Swaps in a Minibinder Against a Nuclear Transport Factor 2 Family Protein

The target is a nuclear transport factor 2 family protein from Neobacillus.

Target sequence: MSIIQVSLEEKIERLEAIEEIRKLIANYCHGVDKKEYDLFLNIWHKEAVFDVPHIRVGSGIEEITDMLETIKSNSKESYHHISNSVIEVNGNTASGIHDVLFGRLLANDEYSLLSGTYRDEYVEENGRWYVKKRAFTPHPIKSPIFD

Starting binder sequence: MSRYRSFEELKRKYAPLIAKVLRGEPVTAAELAELERAHFELIFFLMSRGSDDEAAAEFLRELYAKIAEAKRELKRRAAQ

Predicted starting complex, target first:
């Protein structure tokens, strides 16, 4: 079946879903970086998993909220920049891969500049899209050291 | 600016408290907050150095699990 045989309505719905998912990704960044924490917390499905592979996992909104509280207590500033997004929608589920570059000033005044990849799963429930899983994989490239 | 030249040097800053939680000894709320700070600093140190140090990563996984256990225990005690 060729792509031409997909209805215009289906194409529009898929593009709208992609746009809503891009808003989730932006709200993750704006929420934590601009201290608009409801923007951050509202992106997550109640059963979501936020996973930093090999190191830490937050399972469910309560654990993800606890992870945010640790960030609030131990981070002075951060800036996330998301790029190279590829999002694939399949009905009421979707997946995404994104590159991220971010800086973080810790409460101990150490600064880290990291890059990595988010591998996401999304779900639509009751007319809204949510992040169901986010797995961060840091790139092996050393960040600058400011000393 | 970093005051620490290695993961092990930063870990030493918190060594007595880390040892306490890894042994499963009870911790206070203040000690738990310091352990969470320790874990946060160590994970960012490891990631920012681009290290593929599996021993450090395994240590951080174990520490995270023990901190989570300690947090649950402290919440249980506070609820009684």
């Amino acid at each position: 079946m060729s792509i031409i045989q997909v209805s215009l309505e289906e194409k529009i719905e898929r593009l709208e879903a992609i746009e809503e998912i891009r808003k989730l990704i932006a709200n993750y960044c704006h929420g934590v970086d601009k201290k608009e924490y409801d923007l951050f917390l509202n992106i997550w499905h109640k059963e979501a998993v936020f996973d930093v592979p090999h190191i830490r996992v937050g399972s469910g909104i309560e654990e993800i909220t606890d992870m945010l509280e640790t960030i609030k207590s131990n981070s002075k500033e951060s800036y996330h920049h998301i790029s190279n997004s590829v999002i694939e929608v399949n009905g009421n589920t979707a997946s995404g891969i994104h590159d991220v570059l971010f800086g973080r000033l810790l409460a101990n005044d150490e600064y880290s500049l990291l890059s990595g990849t988010y591998r996401d799963e999304y779900v639509e429930e009751n007319g809204r899209w949510y992040v169901k899983k986010r797995a961060f994989t840091p790139h092996p490239i050393k960040s600058p050291i400011f000393d | 600016m970093s005051r620490y030249r290695s993961f092990e040097e930063l870990k030493r800053k918190y060594a007595p408290l880390i040892a306490k939680v890894l042994r499963g000894e009870p911790v206070t709320a203040a000690e738990l907050a310091e352990l969470e700070r320790a874990h946060f600093e160590l994970i960012f140190f490891l990631m920012s150095r681009g290290s593929d140090d599996e021993a450090a990563a395994e240590f951080l996984r174990e520490l995270y699990a023990k901190i989570a256990e300690a947090k649950r225990e402290l919440k249980r005690r506070a609820a009684q």

No laboratory binding data enter this document; every structure and every effect described here is computed.

The template is always the best design so far, and here it is the starting binder. Position 44 lies on the binder's helix 2. True or false: the swap Phe44His is predicted to boost the binder's affinity for the target.

Result: True; predicted affinity goes up, by a clear margin. Phe44 lies against the target's Phe102, Arg104, Leu106 and Leu114. His44 instead forms a hydrogen bond with the target's Arg104 and touches Arg104 and Ser112. A likely reason is that a polar ring suits the charged arginine better than a purely hydrophobic one does. His44 is carried forward into the template.

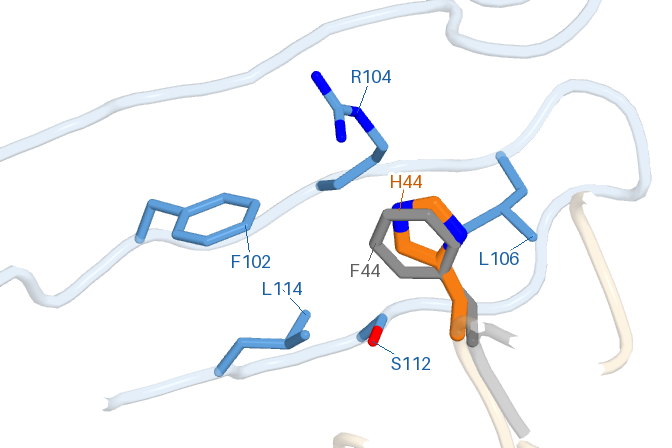
Close-up of Phe44His, with the old side chain in gray, the new one in orange and the target's Phe102, Arg104, Leu106, Ser112 and Leu114 in blue. In every panel, a dashed line is a polar contact in that particular model; only those that persist from model to model count as bonds in the text.

Position 47 is one helical turn further along helix 2. Indicate whether Met47Arg raises, lowers, or preserves predicted binding to the target.

Result: Lowers it, and by a large amount. Met47 rests on the target's Leu114, Phe136 and Pro138, a hydrophobic group. Arg47 keeps Leu114, picks up Ile55, and loses Phe136 and Pro138. Elsewhere, the binder's Leu60 loses its contact with the target's Ile55, and Arg61 loses a hydrogen bond to the backbone of His54, while His44 gains a contact with Leu106. A charged side chain is probably a poor match for such hydrophobic surroundings. The template keeps Met47.

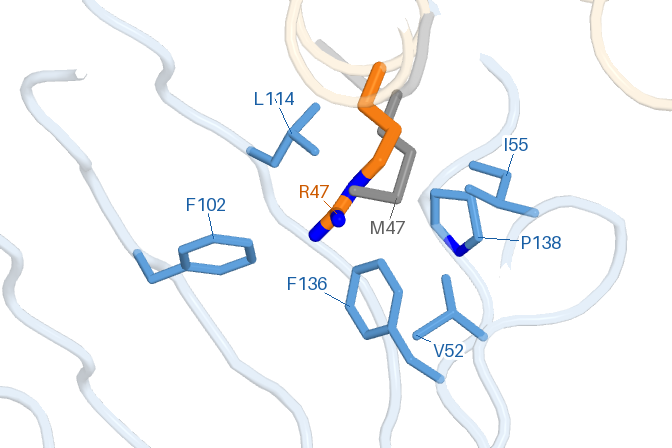
Close-up of Met47Arg, with the target's Val52, Ile55, Phe102, Leu114, Phe136 and Pro138.

Position 40 is also on helix 2. Which better describes the Phe40Ser variant: a stronger predicted binder than the template, or a weaker one?

Result: A weaker one, by a large margin in the prediction. Phe40 touches six target residues: Thr70, Ile71, Asn74, Ser75, Arg104 and Leu106. Ser40 cannot be placed with confidence, so none of those contacts can be counted on. Serine is probably too small and too polar to replace a broad aromatic ring here. The template keeps Phe40.

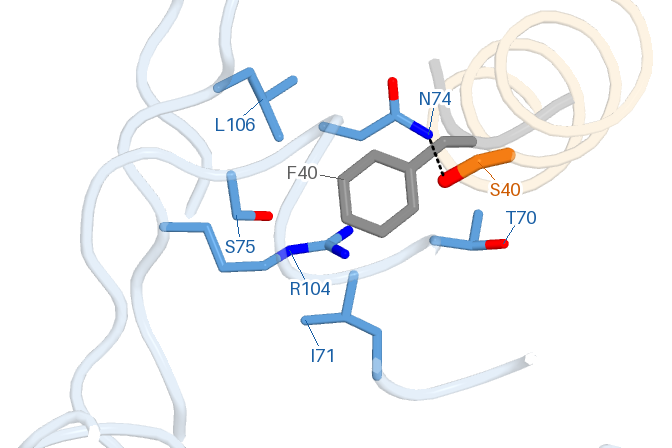
Close-up of Phe40Ser, with the target's Thr70, Ile71, Asn74, Ser75, Arg104 and Leu106.

Position 47 comes up again, this time with a hydrophobic replacement. A supervisor asks for this to be checked: is the Met47Leu version predicted to be a better binder than the template?

Result: Yes, it is the better binder in the prediction, by a clear margin. Leu47 meets the same three target residues as Met47: Leu114, Phe136 and Pro138. The only listed change elsewhere is a loss, the hydrogen bond from the binder's Arg61 to the backbone of His54. Leucine preserves the hydrophobic character of the position, but the contacts do not show why it does better than methionine. Leu47 joins the template.

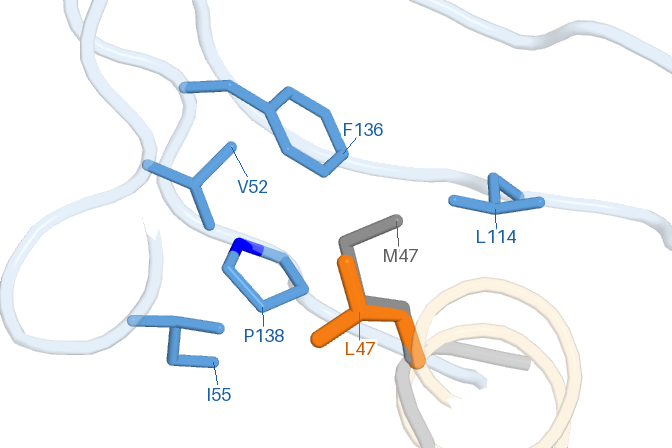
Close-up of Met47Leu, with the target's Val52, Ile55, Leu114, Phe136 and Pro138.

Explain whether the His44Met variant, altered on helix 2, gains or loses predicted affinity for the target compared with the template.

Result: It loses predicted affinity, by a clear but not extreme margin. In the template, His44 forms a hydrogen bond with the target's Arg104 and touches Arg104, Leu106 and Ser112. Met44 touches Leu106 and Leu114 and has no contact with Arg104. The likely cost is the lost polar partnership, since methionine's mostly nonpolar side chain offers little to a charged arginine. The template keeps His44.

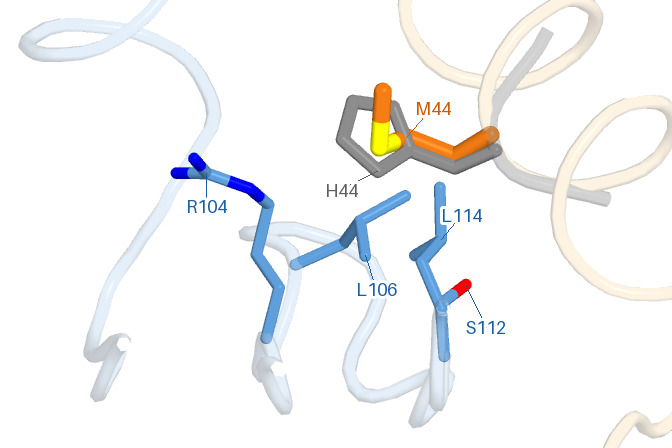
Close-up of His44Met, with the target's Arg104, Leu106, Ser112 and Leu114.

The next variant carries two swaps, Ser48Phe on helix 2 and Leu60Phe on helix 3. Does this pair reduce predicted binding to the target?

Result: Yes, it reduces it, and heavily. Ser48 touches the target's Leu114, and Leu60 touches Ile55. Neither new phenylalanine can be placed with confidence. Both are larger than the residues they replace, so crowding is a possible cause, but the two swaps come together and the blame cannot be divided. The template keeps Ser48 and Leu60.

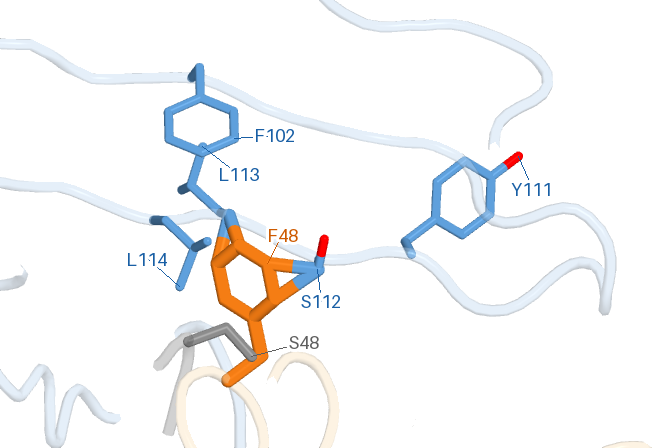
Close-up of Ser48Phe, with the target's Phe102, Tyr111, Ser112, Leu113 and Leu114.

Another pair falls on helix 2. True or false: Phe40Tyr together with Leu47Tyr is predicted to boost the binder's affinity for the target.

Result: False; predicted affinity goes down by a large amount. Tyr40 keeps most of Phe40's contacts and adds a hydrogen bond to the target's Arg104, but loses Ser75. Tyr47 keeps Leu114 and Pro138, gains Ile55 and loses Phe136. Around them, the binder's Arg37 loses its hydrogen bond to Asn74, His39 its contact with Arg56, and Glu41 its contact with Leu106. An added hydroxyl may be unwelcome at one or both hydrophobic positions, though this variant cannot say which. Both swaps are dropped.

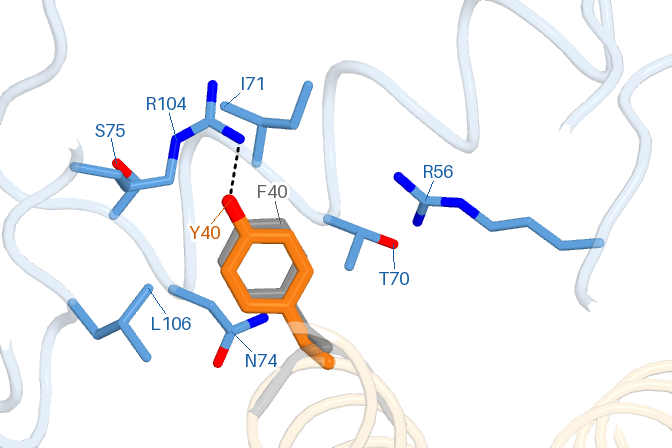
Close-up of Phe40Tyr, with the target's Arg56, Thr70, Ile71, Asn74, Ser75, Arg104 and Leu106.

Position 41 sits beside Phe40 on helix 2. Indicate whether Glu41Lys raises, lowers, or preserves predicted binding to the target.

Result: Lowers it, by a large amount. Glu41 forms a hydrogen bond with the target's Asn108 and touches Asn108 and Leu106. Lys41 makes only slight contact with Leu106, Asn108 and Glu110. Also gone are the hydrogen bonds from the binder's Ser2 to Glu110 and from Arg37 to Asn74, along with Phe40's contact with Ser75. Losing the bond to Asn108 probably outweighs any attraction between the lysine and the target's Glu110. The template keeps Glu41.

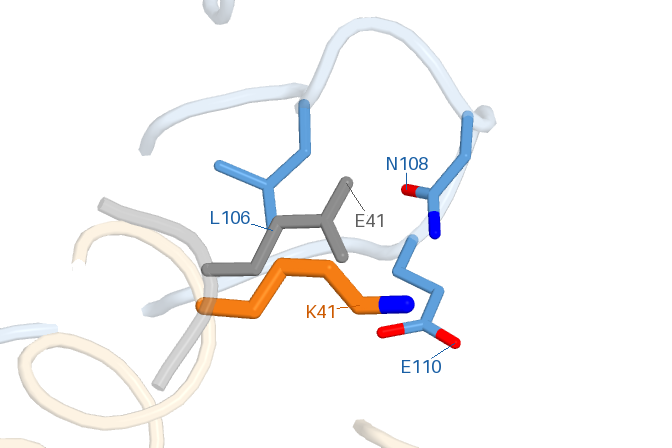
Close-up of Glu41Lys, with the target's Leu106, Asn108 and Glu110.

Two helix 2 positions change together next. Which better describes the variant with Glu36Thr and His44Thr: a stronger predicted binder than the template, or a weaker one?

Result: A weaker one in the prediction, by a clear margin. Thr36 makes firmer contact with the target's Thr70 than Glu36 does. Thr44 keeps the hydrogen bond to Arg104 but gives up His44's wider contact with Arg104, Leu106 and Ser112. The binder's Glu41 also loses Leu106, and Tyr64 loses Val57. Threonine's smaller size may explain the lost contact at 44, but the pair does not isolate either swap. The template keeps Glu36 and His44.

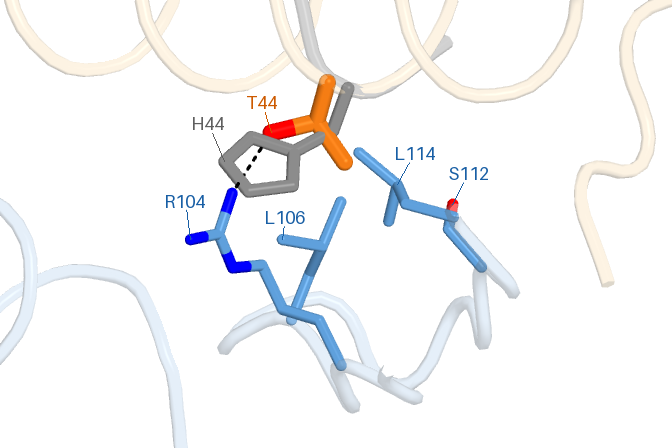
Close-up of His44Thr, with the target's Arg104, Leu106, Ser112 and Leu114.

Leu46Trp on helix 2 is now paired with Arg61Ser on helix 3. The supervisor's question returns: is this version predicted to be a better binder than the template?

Result: Yes, it is the better binder in the prediction, by a clear margin. Leu46 has no steady target contact, whereas Trp46 rests on Ile55. Arg61 touches the target's His54 and Ile55, whereas Ser61 forms a hydrogen bond to the backbone of His54. Further contacts appear: the binder's Phe40 with Arg56, Ser51 with Pro138, and a hydrogen bond between the backbones of Ser48 and the target's Ser143. His44 loses Ser112. The large aromatic ring probably helps by reaching a hydrophobic residue, but the gain belongs to the pair. Both swaps join the template.

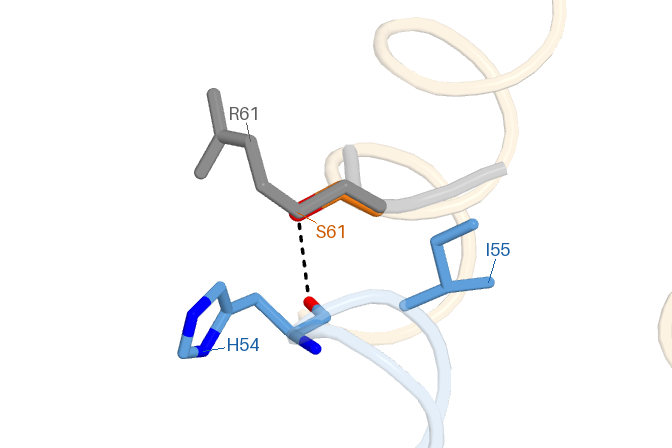
Close-up of Arg61Ser, with the target's His54 and Ile55.

Explain whether the Ser48Glu variant, altered on helix 2, gains or loses predicted affinity for the target compared with the template.

Result: It loses predicted affinity, by a large amount. Ser48 is joined to the target's Ser143 by a hydrogen bond between the two backbones. Glu48 lacks that bond and lies against Leu114 instead, the binder shifts its pose, and Phe40 loses Arg56. A bulkier, charged side chain is probably a poor neighbor for a leucine. The template keeps Ser48.

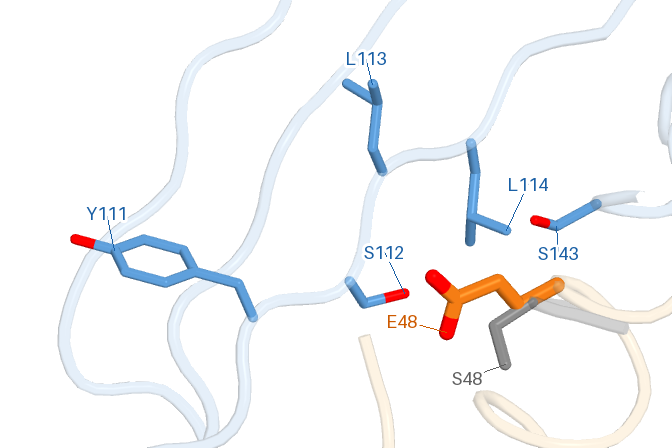
Close-up of Ser48Glu, with the target's Tyr111, Ser112, Leu113, Leu114 and Ser143.

Position 68 is on helix 3. Does Ala68Leu reduce predicted binding to the target?

Result: No, predicted binding holds at about the same level. Ala68 has no steady target contact, and Leu68 only grazes Val57. Phe40's contact with Arg56 and Tyr64's hydrogen bond to the backbone of Val57 both disappear, yet the prediction hardly moves, and the contacts do not explain why. The template keeps Ala68.

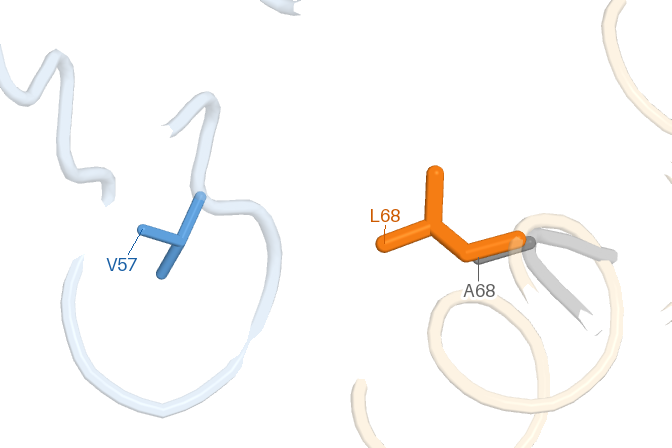
Close-up of Ala68Leu, with the target's Val57.

Position 22 is on helix 1. True or false: Leu22Met is predicted to boost the binder's affinity for the target.

Result: False; predicted affinity stays about level. Neither Leu22 nor Met22 has a steady contact with the target. Exchanging one hydrophobic side chain for another of similar size, away from the interface, would be expected to matter little. The template keeps Leu22.

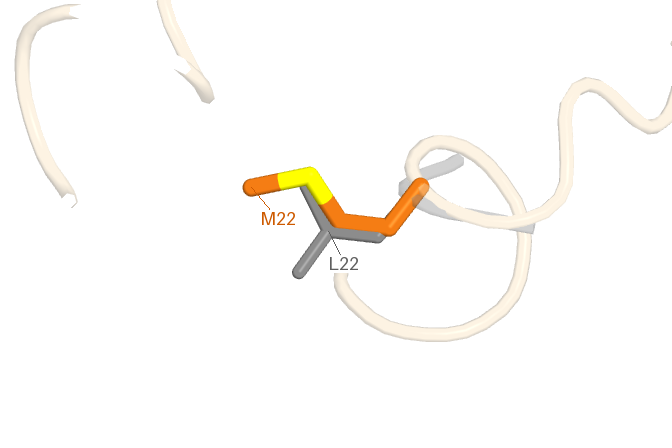
Close-up of Leu22Met, with no target residue near enough to be drawn.

Position 44 on helix 2 is tried with a very small side chain. Indicate whether His44Ala raises, lowers, or preserves predicted binding to the target.

Result: Lowers it, by a large amount. His44 forms a hydrogen bond with the target's Arg104 and touches Arg104 and Leu106; Ala44 retains only Leu106. Phe40 loses Arg56 and Ser75, and Glu41 loses its contact with Asn108. Alanine's small nonpolar side chain cannot form the bond to Arg104, which probably accounts for part of the drop. The template keeps His44.

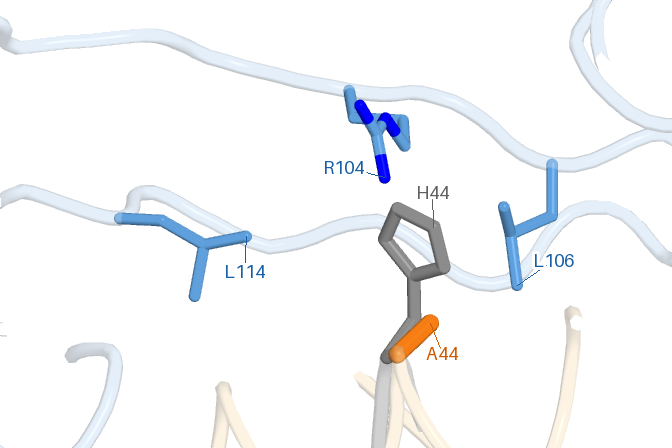
Close-up of His44Ala, with the target's Arg104, Leu106 and Leu114.

Position 50 lies in the loop after helix 2. Which better describes the Gly50Lys variant: a stronger predicted binder than the template, or a weaker one?

Result: A weaker one, by a large margin in the prediction. Gly50 lightly touches the target's His139, Pro140, Ile141 and Lys142; Lys50 lightly touches Lys142 alone. There are gains, with His44 meeting Ser112, Leu47 meeting Phe136, and Arg49 forming a hydrogen bond to the backbone of Phe146. Against them, Phe40 loses Arg56 and Ser48 loses its backbone bond with Ser143. Placing a positive charge near the target's own lysine is a plausible cause. The template keeps Gly50.

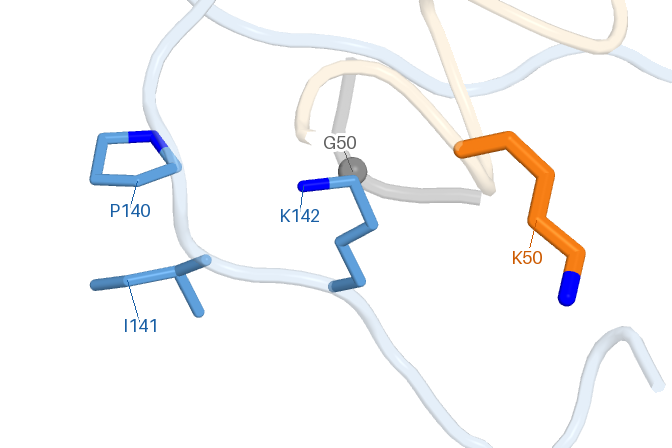
Close-up of Gly50Lys, with the target's Pro140, Ile141 and Lys142.

Position 47 on helix 2 now receives an aromatic ring. Once more for the supervisor: is the Leu47Phe version predicted to be a better binder than the template?

Result: No, it is a much poorer binder in the prediction. Leu47 touches the target's Leu114 and Pro138. Phe47 keeps both, adds Phe136, and gains a hydrogen bond between its backbone and that of Ser143. The binder's Arg3, Glu36 and His44 also gain polar links, to Glu110, Thr70 and Ser112. Lost are Arg37's hydrogen bond to Asn74, Glu41's to Asn108, and Phe40's contact with Ser75. The contacts alone do not explain so large a drop. The template keeps Leu47.

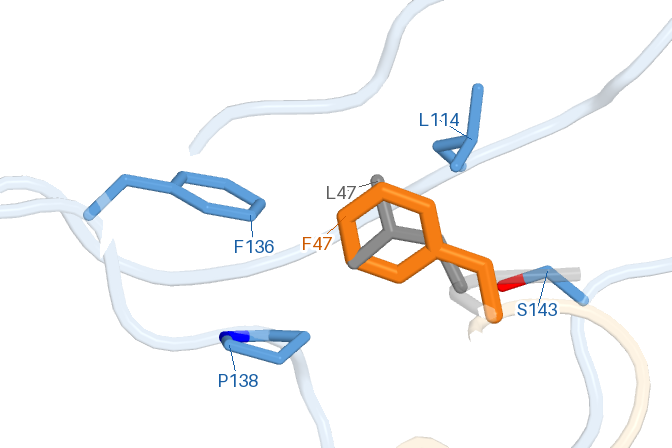
Close-up of Leu47Phe, with the target's Leu114, Phe136, Pro138 and Ser143.

The best design overall is therefore the template carrying Phe44His, Met47Leu, Leu46Trp and Arg61Ser, and it is predicted to be a far better binder than the starting design.

Final binder sequence: MSRYRSFEELKRKYAPLIAKVLRGEPVTAAELAELERAHFELIHFWLSRGSDDEAAAEFLSELYAKIAEAKRELKRRAAQ

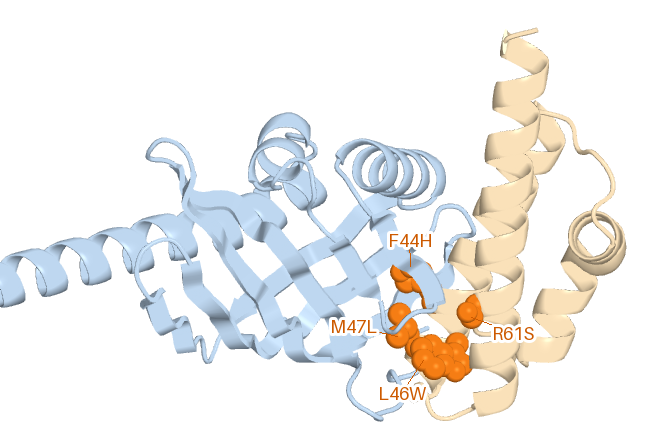
The whole final complex, with the target in pale blue, the binder in pale orange and the side chains that differ from the start as orange spheres.

What does this target want from a binder? The predictions favor a helix 2 that carries most of the interface. Position 40 needs a large hydrophobic ring: phenylalanine spans Thr70, Ile71, Asn74 and Leu106, and serine fails badly. Tyrosine there remains unsettled, having been tried only alongside Leu47Tyr. Position 44 favors histidine, which pairs a hydrogen bond to Arg104 with some breadth of contact; phenylalanine, methionine and alanine all fare worse, as does threonine in a paired variant.

Position 47 favors a flexible or branched hydrophobic chain without a ring, with leucine ahead of methionine. Arginine and phenylalanine are both much worse, and tyrosine belongs to a pair that also fails. Position 41 favors glutamate, facing Asn108, over lysine. Position 48 favors a small serine over glutamate, and a phenylalanine there appears only in a failed pair. Position 50 favors glycine over lysine, near the target's Lys142.

Trp46 and Ser61 are favored as a pair, with their separate shares unknown. On helix 3, Tyr64 is modelled against Ile55, Arg56 and Val57, while Lys71 and Lys75 form salt bridges with the target's Asp66 and Glu62; none of these three was varied. Positions 22 and 68 tolerate the single swaps tried. The main things to avoid are charge against the hydrophobic patch around Leu114, Phe136 and Pro138, and the loss of polar partners for Arg104 and Asn108. A longer list of contacts is no guarantee of a better prediction, as Leu47Phe shows.